The binding site on Cmr5, a CRISPR type III-B/RAMP module-associated protein from Ignavibacteria, poses a problem of mixed chemistry. Its helices present aromatic rings next to small alanine, glycine and serine residues, with amides and charged groups among them. A binder has to cover the nonpolar surface without stranding the polar groups away from water. The candidate here is a helical minibinder of 72 residues. All structures and binding effects described below are computed, and none is measured in a laboratory.

Target sequence: MNKKVNQQIPKALEAIKTSKMANDDNIVDKEFKGYIASMGASIIQSGLIATLAFYSNEQSQAKKRLNLLRAIMLLIDSTSDKELLNYVLSNTNNGTNKIEIDKFEKNISTSLVALKLALRTFKQKEL

Starting binder: DDDLEKAFLRLMKRFRDALKEIQKAEKEGDSDKEEDLKKQFKKLLDELEKVMDKMFEEDEEDELIAKAAKDS

Backbone model:
Amino acid sequence: MNKKVNQQIPKALEAIKTSKMANDDNIVDKEFKGYIASMGASIIQSGLIATLAFYSNEQSQAKKRLNLLRAIMLLIDSTSDKELLNYVLSNTNNGTNKIEIDKFEKNISTSLVALKLALRTFKQKEL
Amino acid sequence: DDDLEKAFLRLMKRFRDALKEIQKAEKEGDSDKEEDLKKQFKKLLDELEKVMDKMFEEDEEDELIAKAAKDS
């Protein structure tokens, strides 16, 4: 297991609660596993900015994806109240700084793995 | 299930390309092209949302089918 991922797991547990991915009973919806996997694959194939733009869509079913984005933001910079897409854009010259984009891709991918592992410790909502 | 994941990833590549075209039209000051691209972008976004919704609905169905297959 990657050392950076291991260091993120305690923060990921807190981020899952704070972002509302878990409800007050520490139960998470089943979709979050899929949202994490799809985001990871999309970052690899379509890039970070396009992926975050789709996940940031606030239309009806996107509310759960916004909870995931908030959890990632807490892992990247817990002191910021910015949305993850806006945070990345403001720190990468609107996505044109490729070096900074690569750094965010690595950090966000590490955060996704940490969230995936931390999510296993929560009860999942059964339907 | 695998076909839906492939469709999602293909649509995401088109979504990425549409974003780039909108940014290019903005820089060139071509307001008519930018508006047309944004209409196409909205349709693509709607398709992406439908595919993602089906990905999770089909996962639940697959679990029920797999369970039924084991019970038979």

In the starting model, the binder's Phe8, Met12 and Phe15 on helix 1 and Leu45, Leu48, Glu49 and Met52 on helix 2 gather around the target's Phe54. Salt bridges link binder Glu49 to target Arg65, and binder Glu63 to target Lys30. Each variant is made from, and compared with, the working design: the best sequence up to that point, initially the starting binder.

## Variant 1: positions 9, 13 and 49

For the variant with Leu9 to Phe, Lys13 to Arg and Glu49 to Asp, we'd expect weaker binding than the working design's. Originally, Leu9 rests against the target's Ala41, Ser42 and Gln45, Lys13 hydrogen-bonds to target Gln45, and Glu49 pairs with target Arg65. The charges are preserved, so size or reach is the likelier trouble, but the variant cannot be placed reliably and no single mutation can be blamed.

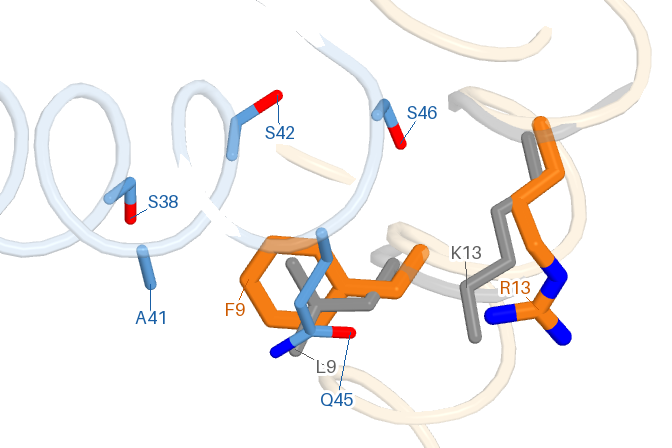
Leu9 to Phe and Lys13 to Arg, with old side chains in gray, new ones in orange, and target residues including Ser42, Gln45 and Ser46 in blue. The close-ups each come from a single predicted structure, whose polar contacts are dashed; some don't hold up in repeat predictions, and the text doesn't count them.

## Variant 2: positions 19, 45 and 52

With Leu19 to Tyr, Leu45 to Arg and Met52 to Ile, predicted affinity comes out behind the working design's. Leu19 normally touches target Ala50, Leu45 meets target Phe54 and Asn57, and Met52 lies among the target's Tyr35, Phe54, Tyr55 and Arg65. The new contacts are uncertain. A charge beside Phe54 or a stiffer, branched residue among the aromatics could each be costly.

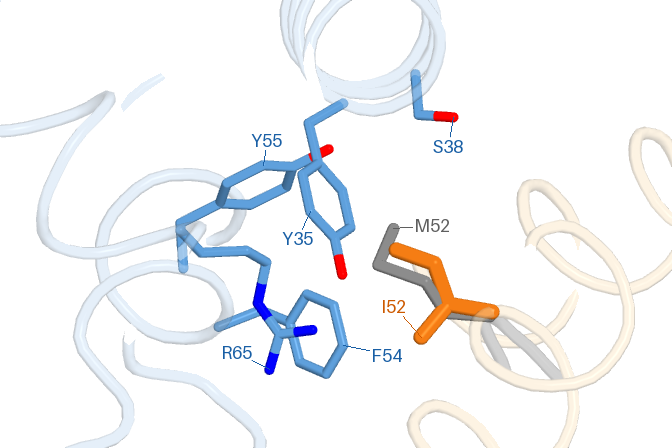
Met52 to Ile among the target's Tyr35, Phe54, Tyr55 and Arg65.

## Variant 3: positions 12, 13 and 16

Were the binder to take on Met12 to Ile, Lys13 to Arg and Arg16 to Asn, the predicted result would be a large loss of binding. The original residues together cover the target's Gln45, Ser46, Ala50 and Phe54. Reshaping this stretch of helix 1 may spoil that fit, though no dependable model of the complex emerges to show how.

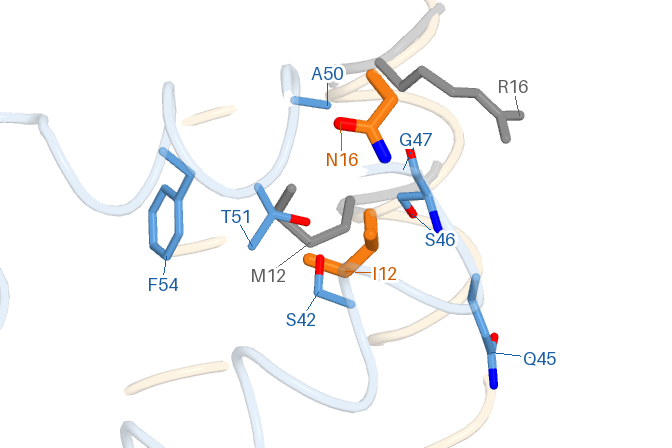
Met12 to Ile and Arg16 to Asn, laid onto the working design's pose near target Ser46, Ala50 and Phe54.

## Variant 4: position 9

Introduced alone, Leu9 to Phe is predicted to impair binding. Where the ring settles is unclear. Leucine lies against the target's Ala41, Ser42 and Gln45, where short side chains let it approach the helix closely, and a rigid aromatic ring may not fit. This mutation could account for the loss in variant 1, although that does not clear the other two.

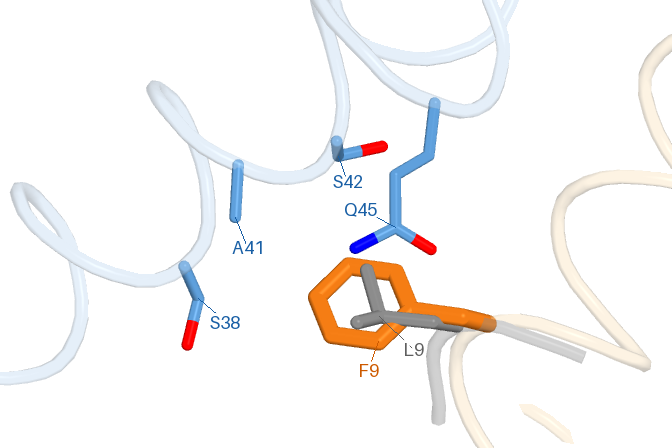
Leu9 to Phe beside the target's Ser38, Ala41, Ser42 and Gln45.

## Variant 5: position 12

For this binder, Met12 to Ile greatly hinders predicted binding. Methionine contacts the target's Ala50 and Phe54, whereas the variant has no well-defined placement. Isoleucine is also hydrophobic, but it branches next to the backbone and has fewer shapes available. It may be unable to fit with the neighbouring binder side chains as they stand.

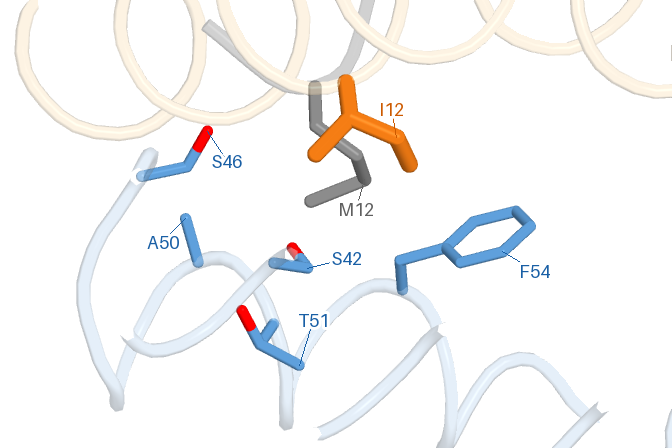
Met12 to Ile, superimposed on the working design's pose with target Ser46, Ala50, Thr51 and Phe54.

## Variant 6: positions 8, 9 and 45

Combining Phe8 to Trp, Leu9 to Ser and Leu45 to Tyr is expected to strongly disfavor complex formation. Phe8 and Leu45 both touch target Phe54, so enlarging them may crowd it, while serine gives up most of Leu9's nonpolar surface. The modelled complex is too uncertain to separate these possibilities.

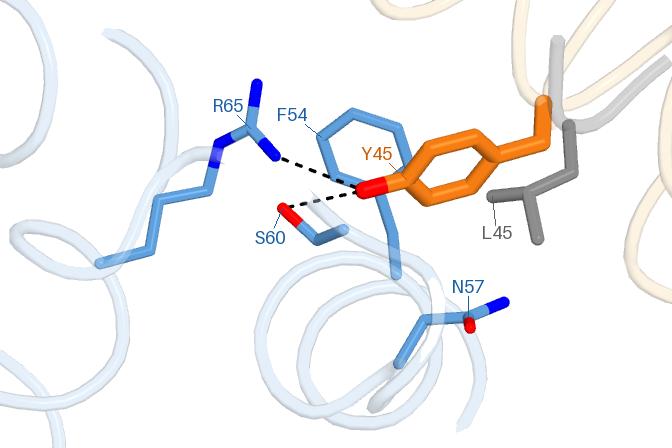
Leu45 to Tyr near the target's Phe54, Asn57, Ser60 and Arg65.

## Variant 7: positions 8, 49 and 56

For Phe8 to Gln, Glu49 to Val and Phe56 to Val together, we'd expect much weaker binding than the working design's. The mutations remove one ring from target Ser38 and Phe54, and another from target Glu31, Gly34 and Tyr35. Valine also cannot replace Glu49's salt bridge to target Arg65. Any of these losses could matter, and no trustworthy binding geometry is found.

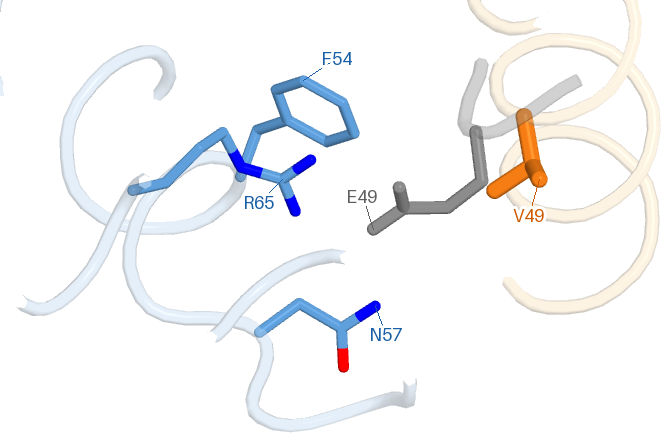
Glu49 to Val, laid onto the working design's pose beside target Phe54, Asn57 and Arg65.

## Variant 8: positions 9, 19 and 56

With Leu9 to Tyr, Leu19 to Gln and Phe56 to Trp, computed affinity falls far behind the working design's. The variant's contacts are unresolved. Tyrosine may share phenylalanine's difficulty at position 9, glutamine brings a polar group to a nonpolar contact with target Ala50, and tryptophan may be too bulky against target Gly34 and Tyr35.

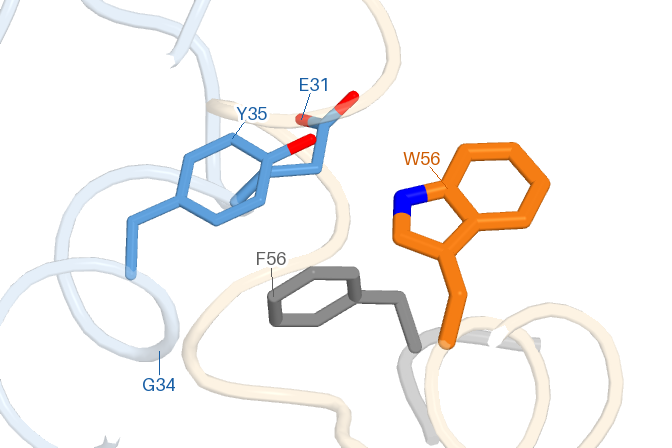
Phe56 to Trp, overlaid on the working design's pose with target Glu31, Gly34 and Tyr35.

## Variant 9: positions 12, 15 and 49

Were the binder to take on Met12 to Ile, Phe15 to Leu and Glu49 to Asp, the predicted result would be improved binding. Ile12 keeps the contacts with target Ala50 and Phe54 and adds Ser46. Leu15 also stays on target Ala50 and Phe54 but leaves Ala53. Asp49 retains the salt bridge to target Arg65, withdraws from Phe54, and hydrogen-bonds to target Ser60 in place of Asn57.

Elsewhere, binder Leu9 gains a backbone hydrogen bond to target Ser46 and leaves Ala41. Binder Lys13 settles against Ser46 and loses its hydrogen bond to target Gln45, and binder Phe8 parts from target Ser38.

Ile12 is damaging alone, so its effect depends on context. Perhaps the smaller Leu15, a helical turn away, makes room for its branch, but no variant isolates that pairing. All three mutations enter the working design.

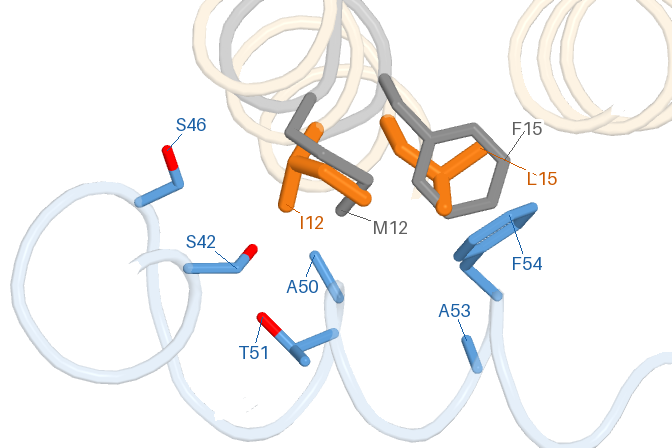
Met12 to Ile and Phe15 to Leu facing the target's Ser46, Ala50, Ala53 and Phe54.

## Variant 10: position 13

When introduced into this binder, Lys13 to Asp severely impairs modelled binding. Lysine leans on target Ser46, while aspartate hydrogen-bonds to target Gln45 and Ser46. Binder Phe8, Leu9 and Arg16 pick up contacts with target Ser38, Ala41 and Ala50, respectively. However, Leu9 loses its backbone hydrogen bond, and binder Ile12 and Leu15 both come off Ala50. The new polar bonds may be bought at the price of more valuable nonpolar packing. Lys13 stays.

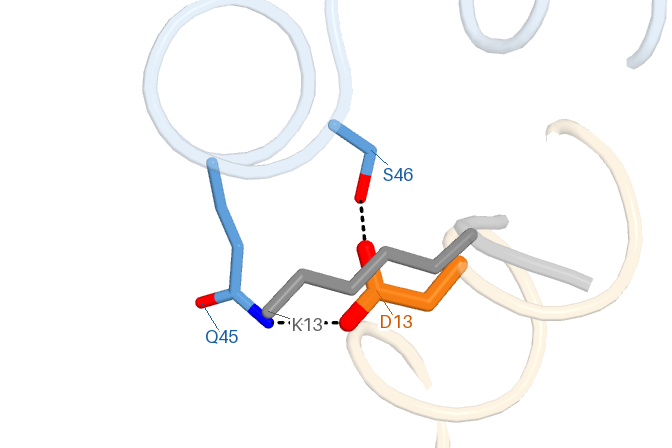
Lys13 to Asp next to the target's Gln45 and Ser46.

## Variant 11: positions 8, 16 and 41

For this binder, Phe8 to Leu, Arg16 to Leu and Phe41 to Leu together sharply hinder predicted binding. Arg16 only grazes target Ser46 and Ala50, as Phe41 does target Ala53, whereas Phe8 sits against target Phe54. Losing that aromatic contact is a plausible cause, but the mutations come together and the variant's position on the target is uncertain.

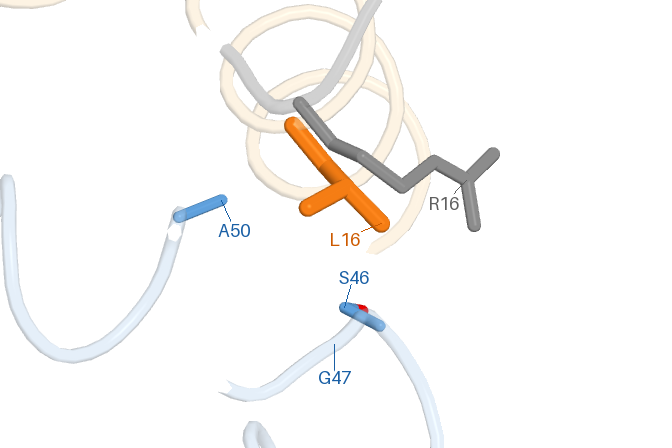
Arg16 to Leu, laid onto the working design's pose near target Ser46, Gly47 and Ala50.

## Variant 12: positions 52 and 64

Pairing Met52 to Gln with Leu64 to Lys is predicted to favor complex formation. Gln52 preserves methionine's contacts with target Tyr35 and Phe54 and adds hydrogen bonds to target Tyr55 and Arg65. An amide on a chain of similar length seems to suit this partly aromatic, partly polar spot. Binder Phe56 loses touch with target Glu31. Position 64 has no lasting contact before or after, though an indirect contribution cannot be excluded. Both mutations are carried forward.

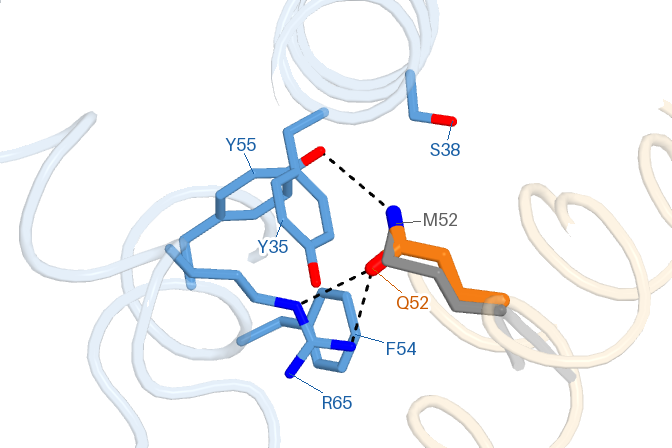
Met52 to Gln with the target's Tyr35, Phe54, Tyr55 and Arg65.

## Variant 13: position 10

For the Arg10 to Ser variant, we'd expect binding about on par with the working design's. Neither side chain engages the target consistently, which probably explains why losing both length and charge matters so little. The working design keeps Arg10.

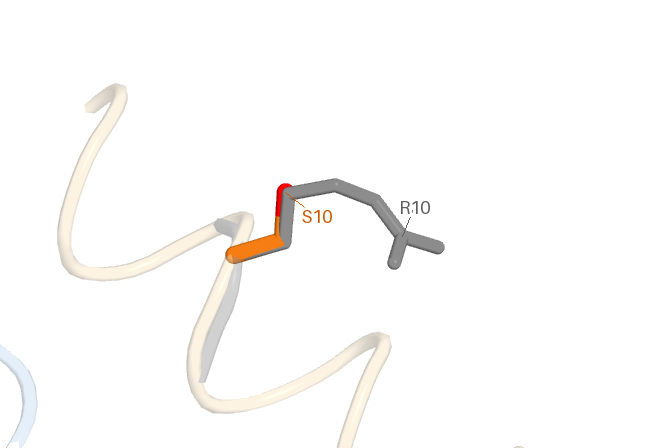
Arg10 to Ser, with no target residue close enough to be drawn.

## Variant 14: positions 9 and 48

With Leu9 to Ala and Leu48 to Met, predicted affinity comes out far behind the working design's. Leu9 lies against target Ser42 and Gln45, and Leu48 against target Phe54. Alanine could in principle keep the backbone hydrogen bond to target Ser46 but may leave a gap, while methionine is more flexible and costlier to fix in place. Without a reliable bound structure, both explanations remain tentative.

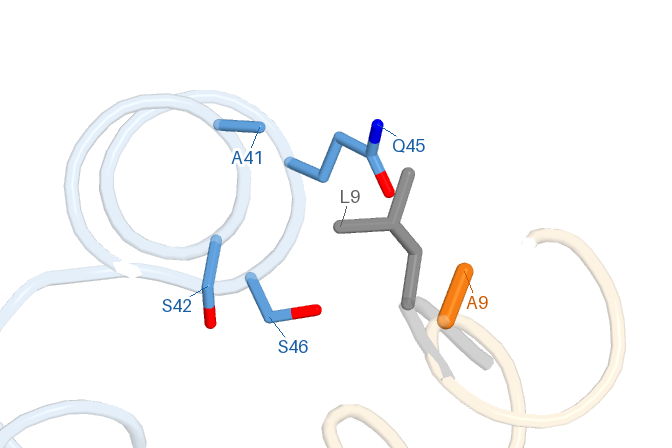
Leu9 to Ala opposite the target's Ala41, Ser42, Gln45 and Ser46.

## Variant 15: position 56

Were the binder to take on Phe56 to Leu, the expected result would be better binding. Leucine holds the contacts with target Gly34 and Tyr35 and restores the one with Glu31, while binder Phe8 regains target Ser38. Glycine leaves the target's helix backbone exposed, and leucine may nestle there more easily than a broad ring. Leu56 joins the working design.

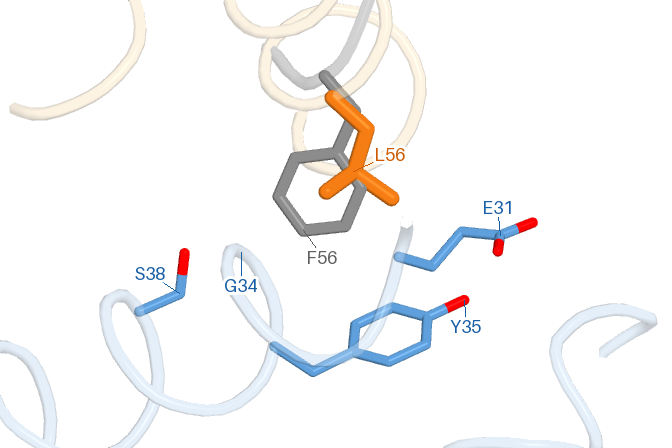
Phe56 to Leu alongside the target's Glu31, Gly34, Tyr35 and Ser38.

## Variant 16: positions 8, 56 and 60

Introduced together, Phe8 to His, Leu56 to Ile and Glu60 to Gln impair predicted binding. His8 still touches target Phe54, and both it and binder Gln52 form hydrogen bonds to target Ser38. Ile56 keeps target Glu31 and Tyr35 but loses Gly34, and Gln60 contacts target Leu127 as glutamate does. The added bonds may not repay a more polar ring at position 8 or a poorer fit over Gly34, and the lost charge could also matter. These mutations are not kept.

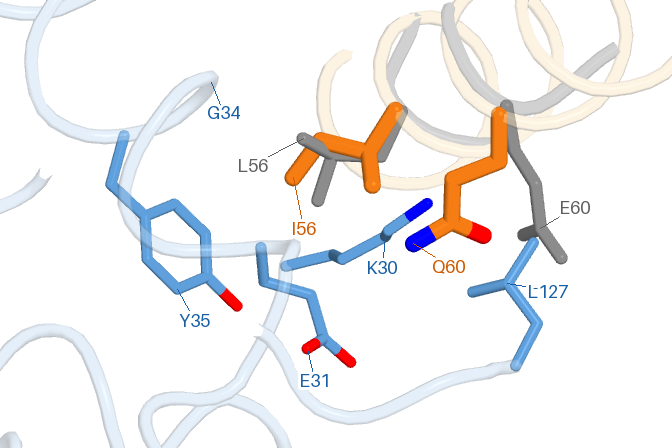
Leu56 to Ile and Glu60 to Gln near the target's Glu31, Gly34, Tyr35 and Leu127.

## The resulting design

The best design overall is variant 15, which carries Met12 to Ile, Phe15 to Leu, Glu49 to Asp, Met52 to Gln, Phe56 to Leu and Leu64 to Lys. It is predicted to bind far better than the starting binder, and its interface is modelled with confidence.

Final binder: DDDLEKAFLRLIKRLRDALKEIQKAEKEGDSDKEEDLKKQFKKLLDELDKVQDKMLEEDEEDEKIAKAAKDS

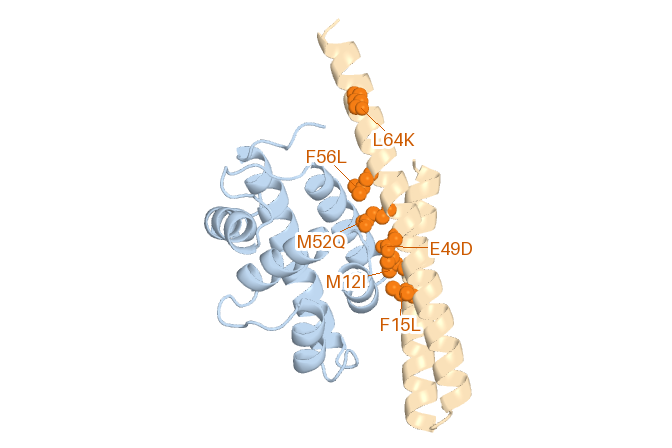
The whole final complex, with the target in pale blue, the binder in pale orange, and side chains that differ from the start as orange spheres.

## What the target wants

The predictions favor a hydrophobic centre in which binder Phe8, Ile12, Leu15, Leu45 and Leu48 surround target Phe54, while Ile12, Leu15, Arg16 and Leu19 cover target Ala50. To either side, they favor leucine where the target's helices carry small residues: at binder position 9 by target Ser42, and at position 56 over target Gly34.

The favored polar groups have specific partners. A short acid at binder position 49 meets target Ser60 and Arg65, and an amide at 52 bonds to target Tyr55 and Arg65 while still touching the nearby rings, though each arrives with other mutations. Binder Glu63, never varied, pairs with target Lys30.

The predictions argue against phenylalanine at binder position 9, aspartate at 13, and isoleucine at 12 without its accompanying changes at 15 and 49. Less directly, combined mutations caution against replacing Phe8 or shrinking Leu9. Added hydrogen bonds appear to pay only when the nonpolar fit around them is preserved.